Antibody substitutions against a bacterial ATP synthase epsilon chain

The target is the epsilon chain, a small subunit of bacterial ATP synthase. The binding site spans several strands and nearby loops, with hydrophobic residues beside acidic and basic ones.

Target sequence: MSEGVPATIHLKVVTPRRLLVEADVEAVFLPTLEGEIGVLPGHRPLFVGIGKGRLRHRSGGDEESVAVQGGYAQVQPEKVVVVTEVGEDDGSG

Starting antibody Fv: VH: QITLKESGPTLVKPTQTLTLTCTVSGFSLTDISVHWIRQPPGKALEWLGVIYTKGDTDYNAAFMSRLTITKDNSKNQVVLTMNNMDPVDTATYYCARVSGSNYGLEYWGQGTLVTVSS VL: DIQMTQSPSSLSASVGDRVTITCKASQDIVKFLAWYQQKPGKAPKLLIYDASNRATGVPDRFSGSGYGTDFTFTISSLQPEDIATYFCQQSFNSPYTFGQGTKLEIK

In silico complex, binder last:
């Protein structure tokens, strides 16, 4: 499925107040307004609205997550930028 | 050697709170997430939740109102608490972790059977 | 929640037979599917991750394939020690649900 061009995605998740996540990841799972989508490196460009849920990301053989609520994601083959308004959980950063 | 072991009561009365401890060895809880899964006798496995390295959790919504997962990194312990137990909650409870080189659940505890009855 | 439906619920086969079990997801899970073997009284053992990759130490007779919603697990030549229940699990979206299991017996 993936075109396999980059090895990882540069993920950045921000709110108006701070940076929640900045990492190179192997997969990102976005809770979009249209449903859950999984993004692998090389994913075609996409712009989507973010719903309420957990953004999950995987690297190094494990997973992490951060709560998101609202906003949008800009997906490119080598990077994903998520701008979200409020995290529902503590999210630790 | 990576091990996980569940411990706690094996018999709980309806409405009581279940507390199970998963004691881990061979890895640090600061490095990898731990999951809880249960299996009612003769039935499918049910994923309960995960606690991530930084302490955040994600729970199966079906149990979220009465389920809490916490951990103590220095004691190598992950703790499952489930309130208001009912006979339908009778199951073998497992803690498990991912491989660390892939995302499958490679390491499981032996499981502990918890019976909920009067 | 993503529902995982396995077929068949049970089956009997002879040593040496090719065994195929299917797992269908209620929505697209890309490749985020694992297969587990569980013997009576034991915890599940991971066999396949990411739909098609064998876990370390898993014999070559075990394989998996699929993408999206339809996944297949195959034992190419059934051995006596393969008597077990087999489960799929998706890890695309929480809760990370399991199939109901397929009980495999030797004739």
């Amino acid at each position: 499925m993936s075109e396999g061009v980059p090895a990882t995605i540069h993920l950045k998740v921000v709110t108006p107040r701070r940076l929640l996540v900045e990492a190179d990841v192997e997969a990102v799972f976005l809770p979009t307004l249209e449903g859950e989508i999984g993004v692998l490196p090389g994913h075609r460009p996409l712009f989507v609205g973010i719903g309420k849920g957990r953004l999950r990301h995987r690297s190094g053989g494990d997973e992490e997550s951060v709560a998101v609520q609202g906003g949008y994601a800009q997906v490119q083959p080598e990077k994903v930028v998520v701008v979200t308004e409020v995290g529902e959980d503590d999210g630790s950063g | 050697q990576i091990t996980l072991k569940e411990s706690g009561p094996t018999l709980v009365k309806p409405t009581q709170t279940l507390t199970l401890t998963c004691t881990v060895s061979g890895f640090s809880l600061t490095d990898i997430s731990v999951h809880w899964i249960r299996q009612p006798p003769g039935k499918a496995l049910e994923w309960l939740g995960v606690i991530y390295t930084k302490g955040d959790t994600d729970y199966n919504a079906a149990f979220m109102s009465r389920l809490t997962i916490t951990k103590d990194n220095s004691k190598n312990q992950v703790v499952l608490t489930m309130n208001n137990m009912d006979p339908v909650d009778t199951a073998t409870y497992y803690c498990a972790r991912v491989s660390g080189s892939n995302y499958g659940l490679e390491y499981w505890g032996q499981g502990t059977l918890v019976t909920v009855s009067s | 929640d993503i529902q995982m439906t396995q077929s068949p619920s049970s089956l009997s086969a002879s040593v040496g037979d090719r065994v195929t079990i299917t797992c269908k997801a209620s929505q697209d899970i890309v490749k985020f599917l694992a297969w587990y073997q569980q013997k009576p009284g034991k915890a599940p053992k991971l066999l396949i991750y990411d739909a098609s990759n064998r876990a370390t130490g898993v014999p070559d007779r075990f394989s998996g394939s699929g993408y999206g919603t339809d996944f297949t697990f195959t034992i190419s030549s059934l051995q006596p020690e393969d008597i077990a229940t087999y489960f799929c699990q998706q890890s695309f979206n929480s809760p990370y649900t399991f199939g109901q299991g397929t009980k495999l017996e030797i004739k």

Binder residues are marked HC (heavy chain) or LC (light chain), and unmarked residues are the target's. Numbering is sequential along each chain. All structures and outcomes here are model predictions, not experimental results. Each design is made from, and compared with, the best so far, called the incumbent.

1. What does HC D58G/N102D do? HC Asp58 in CDR-H2 has no consistent target contact, and HC Asn102 in CDR-H3 only grazes Gly61. The design is a poorer predicted binder and is dropped. It cannot be placed reliably on the target, so contacts offer no explanation.

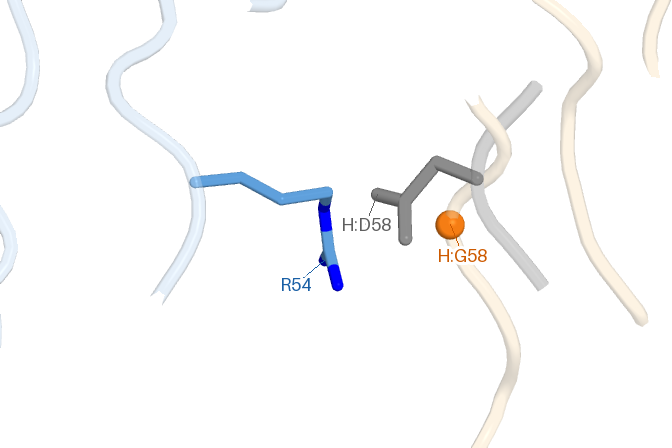
HC D58G near target Arg54, with the old side chain gray, the new orange and target residues blue. These views use one predicted model apiece and draw its polar contacts as dashes; the description keeps to bonds found in a majority of the models.

2. What happens with LC K31Y, at a CDR-L1 lysine that has no lasting contact with the target? Predicted binding is stronger, and this becomes the incumbent. The tyrosine rests against Leu40, probably covering that hydrophobic side chain better than a flexible, charged lysine can. Elsewhere, HC Ser33 trades its hydrogen bonding to Asp62 for the Gly61 backbone, and HC Tyr52 gains contact with Asp62.

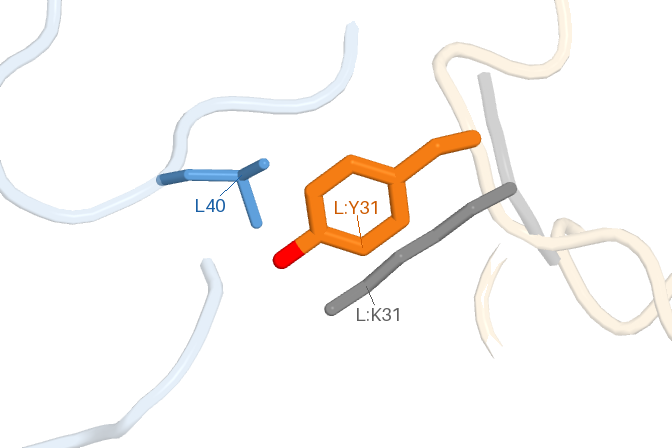
LC K31Y beside target Leu40.

3. How does HC Y52R/S99G with LC Y96N fare? HC Tyr52 in CDR-H2 lies against Asp62 and Glu63, HC Ser99 in CDR-H3 has no stable contact, and LC Tyr96 in CDR-L3 hydrogen-bonds to Arg58. The design outperforms the incumbent in silico and replaces it. HC Arg52 forms a salt bridge with Glu63, while the other new residues make no persistent contact. Charge pairing may contribute, but no substitution can be credited alone.

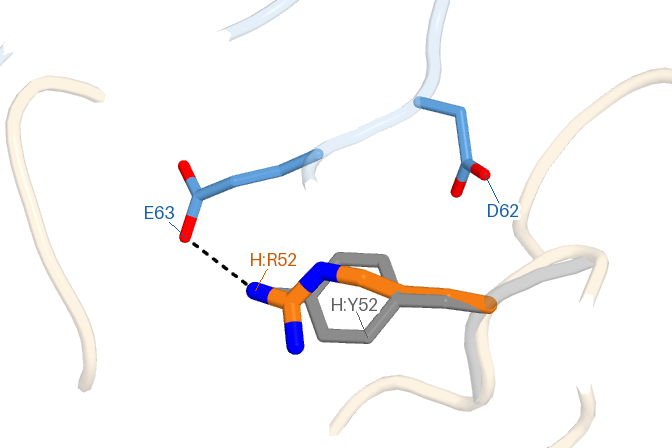
HC Y52R with target Asp62 and Glu63.

4. What follows from HC I32L/S33N/G100L? In CDR-H1, HC Ile32 brushes Gly61 and HC Ser33 brushes Gly61 and Asp62. In CDR-H3, HC Gly100 hydrogen-bonds to Gly61, backbone to backbone. Predicted binding is far weaker, so the incumbent stays. No dependable bound structure emerges, though added bulk may crowd this target loop.

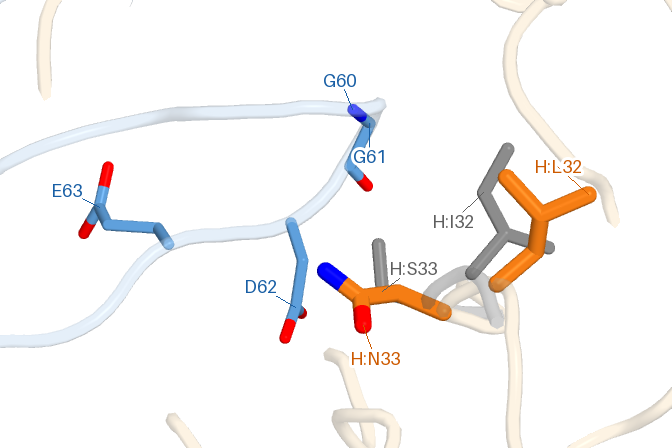
HC I32L/S33N laid onto the earlier design's pose, with target Gly60, Gly61, Asp62 and Glu63.

5. What about LC V30Y, where the CDR-L1 valine sits against Gly38 and Leu40? The substitution is expected to hurt and is not kept. The tyrosine only skims Gly38 and loses Leu40, while LC Phe92 loses Glu36 and Ile37. The ring may be too bulky for this spot.

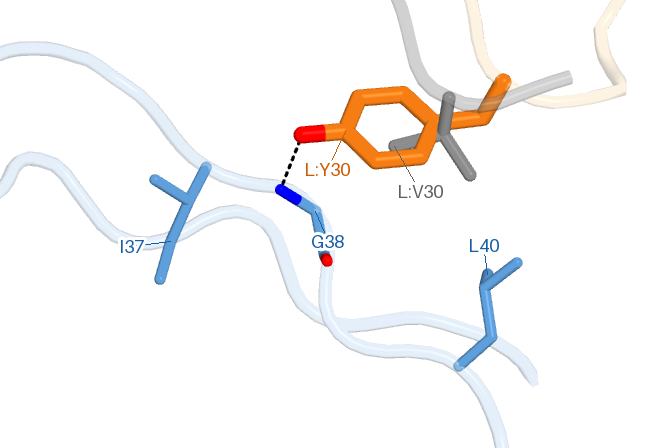
LC V30Y with target Ile37, Gly38 and Leu40.

6. How does HC G100K compare, given the glycine's backbone hydrogen bond to Gly61? It is a far poorer predicted binder and is set aside. The lysine finds no stable partner, the backbone bond disappears, and Asp62 hydrogen-bonds to HC Ser33 instead of HC Thr53 in CDR-H2. A long, charged side chain probably disturbs how the heavy chain seats the target loop.

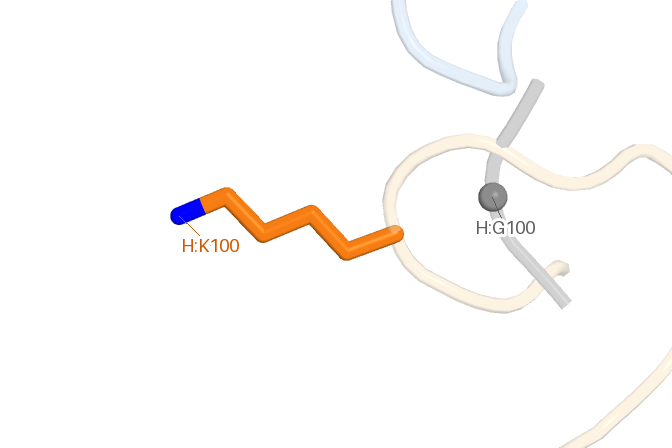
HC G100K, with no target residue close enough to draw.

7. What is the effect of LC F92V? This CDR-L3 phenylalanine lies across Phe29, Glu36, Ile37 and Gly38, and its backbone hydrogen-bonds to Arg56 and Arg58. The design underperforms heavily in silico, leaving the incumbent in place. Valine preserves the backbone bonds but packs only against Phe29, which suggests that the ring's broad coverage matters.

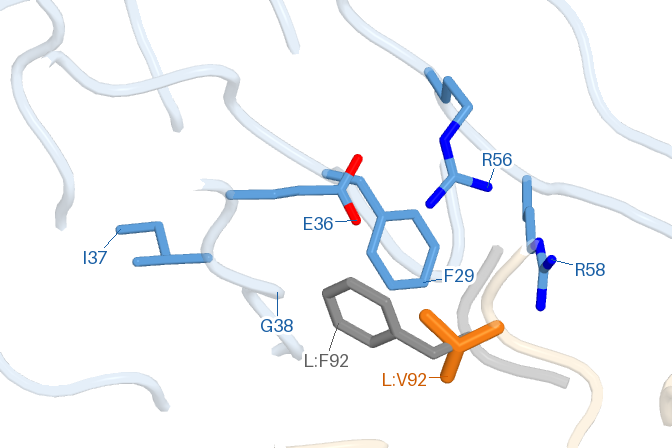
LC F92V with target Phe29, Glu36, Ile37, Gly38, Arg56 and Arg58.

8. What comes of pairing HC R52Y with LC V30L? HC Arg52 forms a salt bridge with Glu63, and LC Val30 touches Gly38 and Leu40. The result is a better predicted binder and the new incumbent. The restored tyrosine contacts Asp62 and Glu63 and hydrogen-bonds to the latter, the leucine keeps valine's partners, and HC Lys54 gains contact with Glu64. Either substitution could be providing a closer fit.

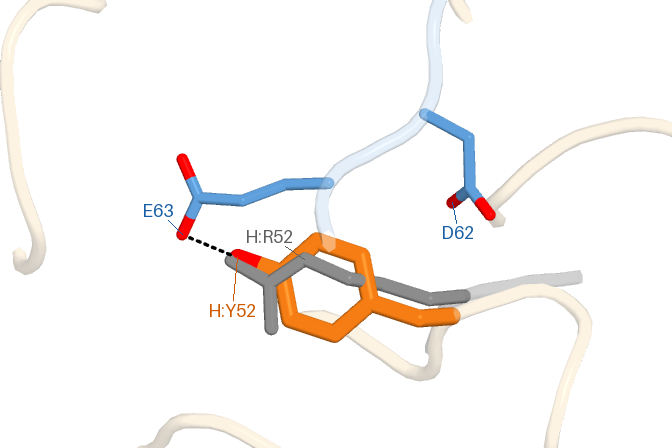
HC R52Y with target Asp62 and Glu63.

9. What does HC S33R do at a serine that lightly touches Gly61 and Asp62? Predicted binding is much weaker, and the serine stays. The complex cannot be modelled with confidence. Despite the acidic residues nearby, arginine may simply lack room.

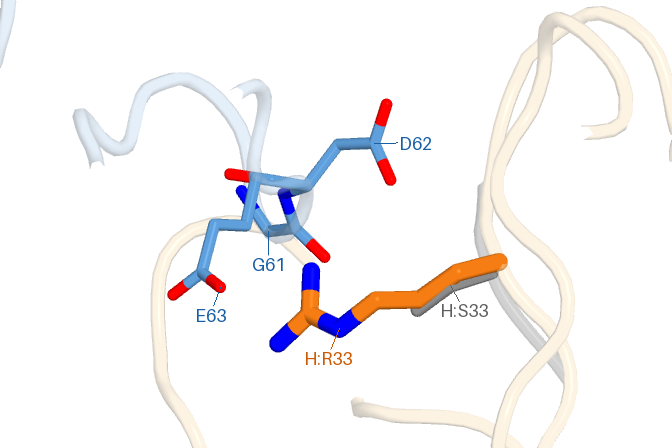
HC S33R laid onto the earlier design's pose, with target Gly61, Asp62 and Glu63.

10. What if LC Y31K reverts the tyrosine resting on Leu40? This is expected to hurt greatly and is not adopted. The lysine makes no lasting contact, and Asp62 leaves HC Tyr52 and HC Thr53 for HC Ser33. The ring on Leu40 seems to help position the heavy chain as well.

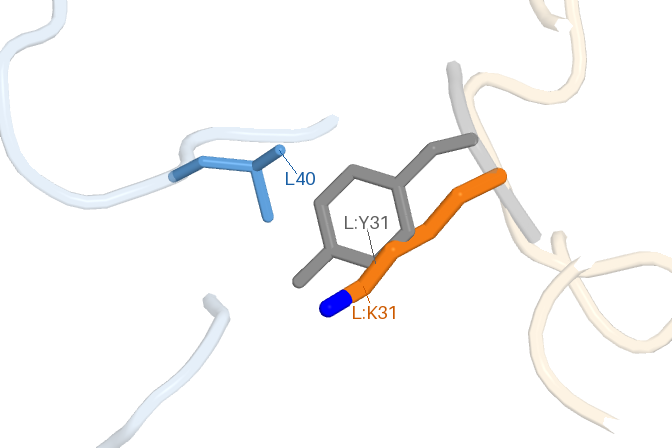
LC Y31K beside target Leu40.

11. How does LC L30V/F32Y/F92K fare? LC Leu30 touches Gly38 and Leu40, LC Phe32 in CDR-L1 touches Phe29 and Leu40, and LC Phe92 covers Phe29, Glu36 and Gly38. The design is a much poorer predicted binder and is discarded. Its placement is uncertain, but putting a charge in place of a ring plausibly disrupts this hydrophobic cluster, and the other substitutions may contribute.

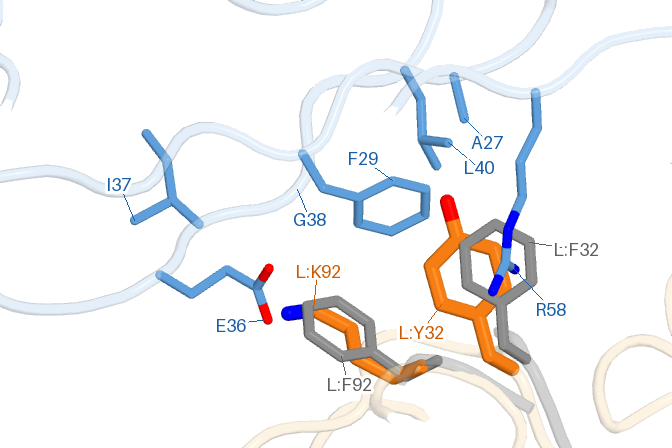
LC F32Y/F92K laid onto the earlier design's pose, with target residues including Phe29, Glu36, Gly38 and Leu40.

12. What happens with HC D58R/N102S plus LC N93K? HC Asp58 sits near the like-charged Glu63, HC Asn102 grazes Gly61, and LC Asn93 in CDR-L3 brushes Glu36, Arg56 and Arg58. The design underperforms in silico, so the incumbent holds. In a shifted pose, HC Arg58 forms a salt bridge with Glu63 but also lies against target Arg54 and Arg56. LC Lys93 contacts Glu36, and HC Ser102 still grazes Gly61. Repulsion from Arg56 and lost bonding between HC Thr53 and Asp62 may outweigh the new charge pair.

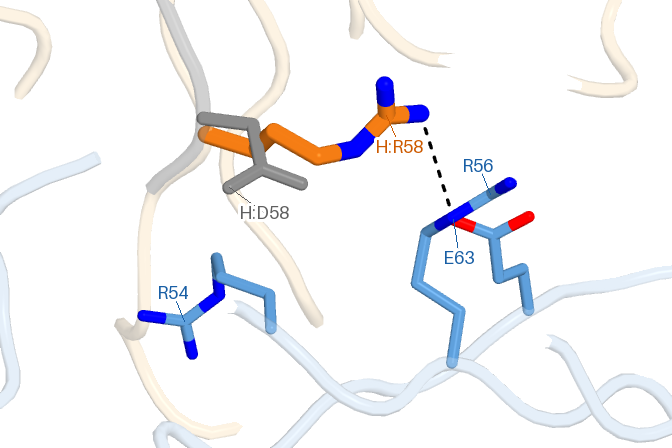
HC D58R with target Arg54, Arg56 and Glu63, the old binder laid onto the new pose.

13. What about HC Y52K/G100S with LC L30I? HC Tyr52 engages Asp62 and Glu63, HC Gly100 bonds to Gly61, and LC Leu30 touches Gly38 and Leu40. Predicted binding is weaker, and none of these is kept. The lysine forms a salt bridge with Glu63 but loses the ring's packing, the serine loses Gly61, and the isoleucine retains leucine's partners. A looser hold around Asp62 is a possible cause.

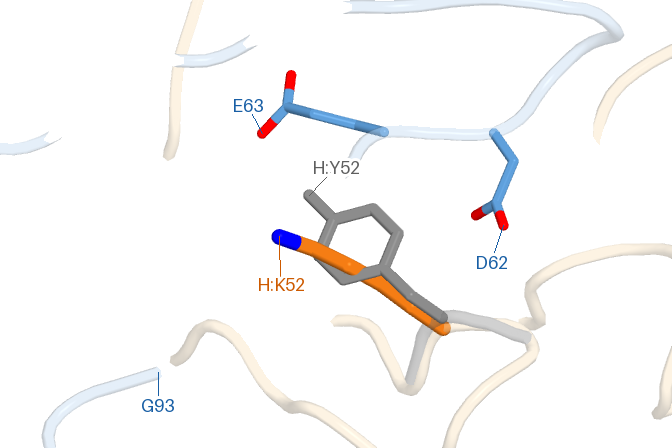
HC Y52K with target Asp62, Glu63 and Gly93.

14. How does HC I32Q/G100S compare? HC Ile32 now has no consistent contact, while HC Gly100 bonds to the Gly61 backbone. Predicted binding is about the same, and the incumbent remains. The glutamine just reaches Gly60, and the serine gives up the backbone bond. That bond appears dispensable when the replacement is small, unless the glutamine compensates.

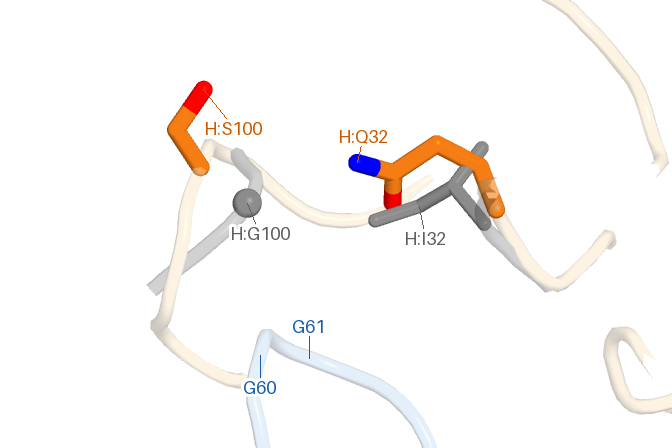
HC I32Q/G100S with target Gly60 and Gly61.

15. What results from HC I32Q with LC Y31K/F92R? HC Ile32 lacks a regular partner, LC Tyr31 rests on Leu40, and LC Phe92 covers Phe29, Glu36 and Gly38. The design underperforms by a wide margin in silico and is dropped. The glutamine skims Gly61 and Asp62, and the lysine reaches Leu40. The arginine contacts Phe29 and Ile37 and bonds to the Glu36 backbone, but loses Gly38 and Arg58. Flexible, charged side chains seem poor substitutes for these rings even when they make contact.

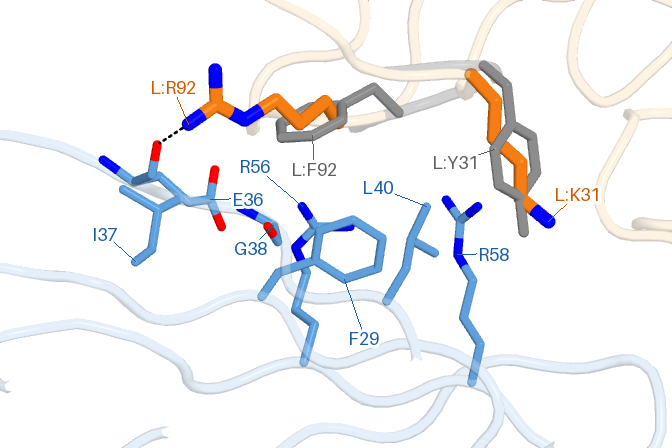
LC Y31K/F92R with target residues including Phe29, Glu36, Ile37 and Leu40.

16. What does LC L30V/Y31K do, where both original residues touch Leu40 and the leucine also touches Gly38? Predicted binding is far weaker, so neither is carried forward. The valine keeps only Leu40, and the lysine has no stable contact. Design 10 suggests that losing the tyrosine is enough to account for this.

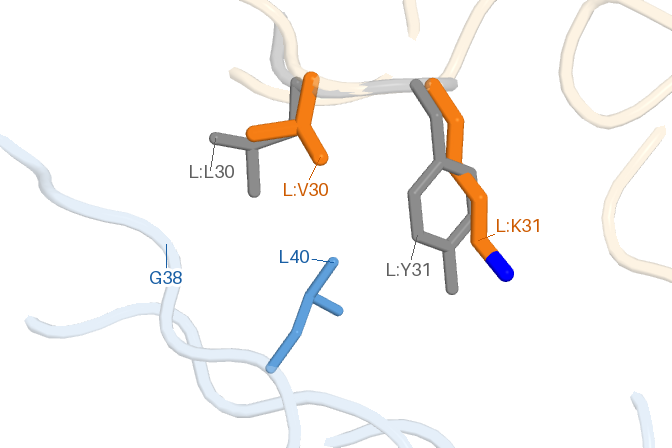
LC L30V/Y31K with target Gly38 and Leu40.

17. What is the effect of LC S91R, at a CDR-L3 serine whose backbone hydrogen-bonds to Arg58? It is expected to hurt, and the serine is retained. The backbone bond survives, but Asp62 again switches from HC Thr53 to HC Ser33. The local contacts do not explain the result.

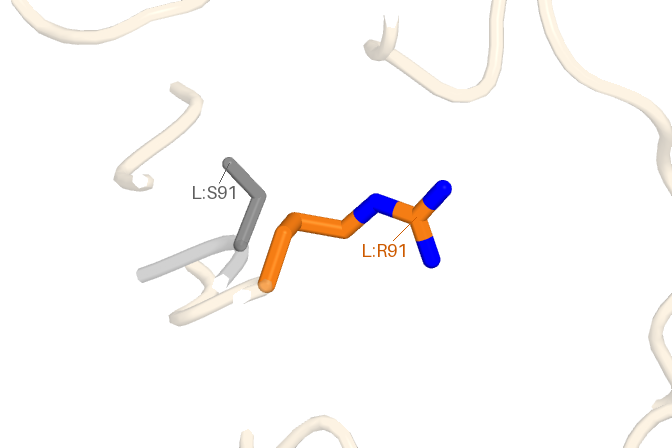
LC S91R, with no target residue close enough to draw.

18. How does HC Y52F with LC Y31K fare? HC Tyr52 contacts Asp62 and hydrogen-bonds to Glu63, while LC Tyr31 covers Leu40. This is a far poorer predicted binder, and the incumbent stands. The phenylalanine, lacking a hydroxyl, loses the hydrogen bond and lies along Glu63, Glu64 and Ser65, while the lysine touches Leu40. Because LC Y31K alone carries a large predicted cost, the hydroxyl's value remains unclear.

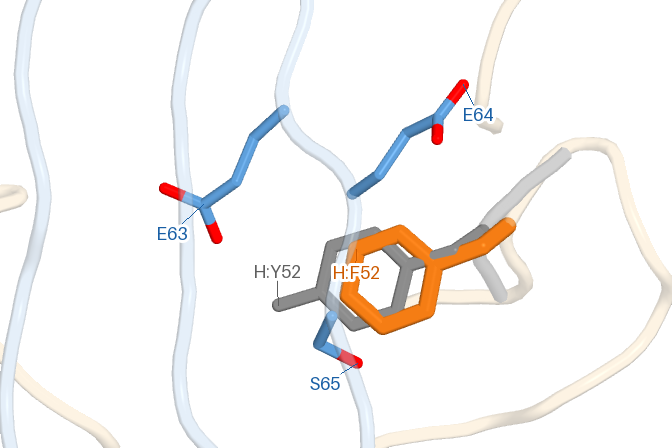
HC Y52F with target Glu63, Glu64 and Ser65, the old binder laid onto the new pose.

The best overall is design 8, which differs from the start by HC S99G and LC V30L/K31Y/Y96N. It is a far better predicted binder than the starting antibody, and its interface is modelled with confidence.

Final antibody Fv: VH: QITLKESGPTLVKPTQTLTLTCTVSGFSLTDISVHWIRQPPGKALEWLGVIYTKGDTDYNAAFMSRLTITKDNSKNQVVLTMNNMDPVDTATYYCARVGGSNYGLEYWGQGTLVTVSS VL: DIQMTQSPSSLSASVGDRVTITCKASQDILYFLAWYQQKPGKAPKLLIYDASNRATGVPDRFSGSGYGTDFTFTISSLQPEDIATYFCQQSFNSPNTFGQGTKLEIK

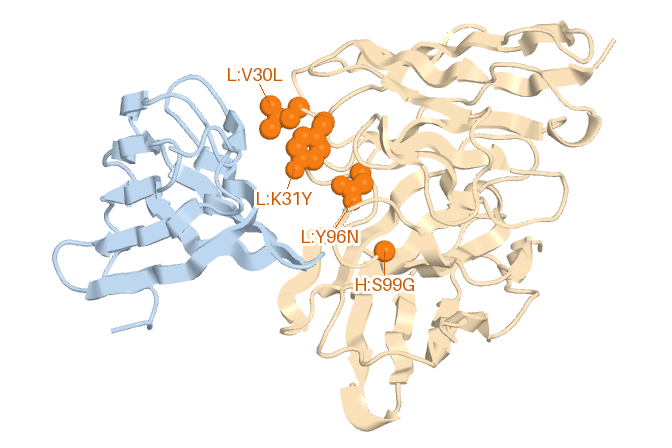
The whole final complex, with the target pale blue, the binder pale orange and side chains that differ from the start as orange spheres.

What does this target want from a binder? The predictions favor hydrophobic light-chain cover over Phe29, Gly38 and Leu40. The clearest evidence supports aromatic rings at LC Tyr31 and LC Phe92. LC Phe32 and a medium-sized aliphatic residue such as LC Leu30 complete the patch, while the CDR-L3 backbone hydrogen-bonds to Arg56 and Arg58.

Along Gly61 to Glu64, the favored arrangement has HC Tyr52 on Asp62 and Glu63, HC Thr53 bonded to Asp62, HC Lys54 paired with Glu64, and HC Tyr103 bonded to the target backbone, although only the first of these is varied. Small residues suit HC positions 33 and 100. The predictions argue against long, charged side chains at those positions, tyrosine at LC position 30, arginine at LC position 91, and small or charged replacements for the light-chain rings. They also give little reason to add positive charge merely because the site has acidic residues, since a new salt bridge does not reliably strengthen predicted binding.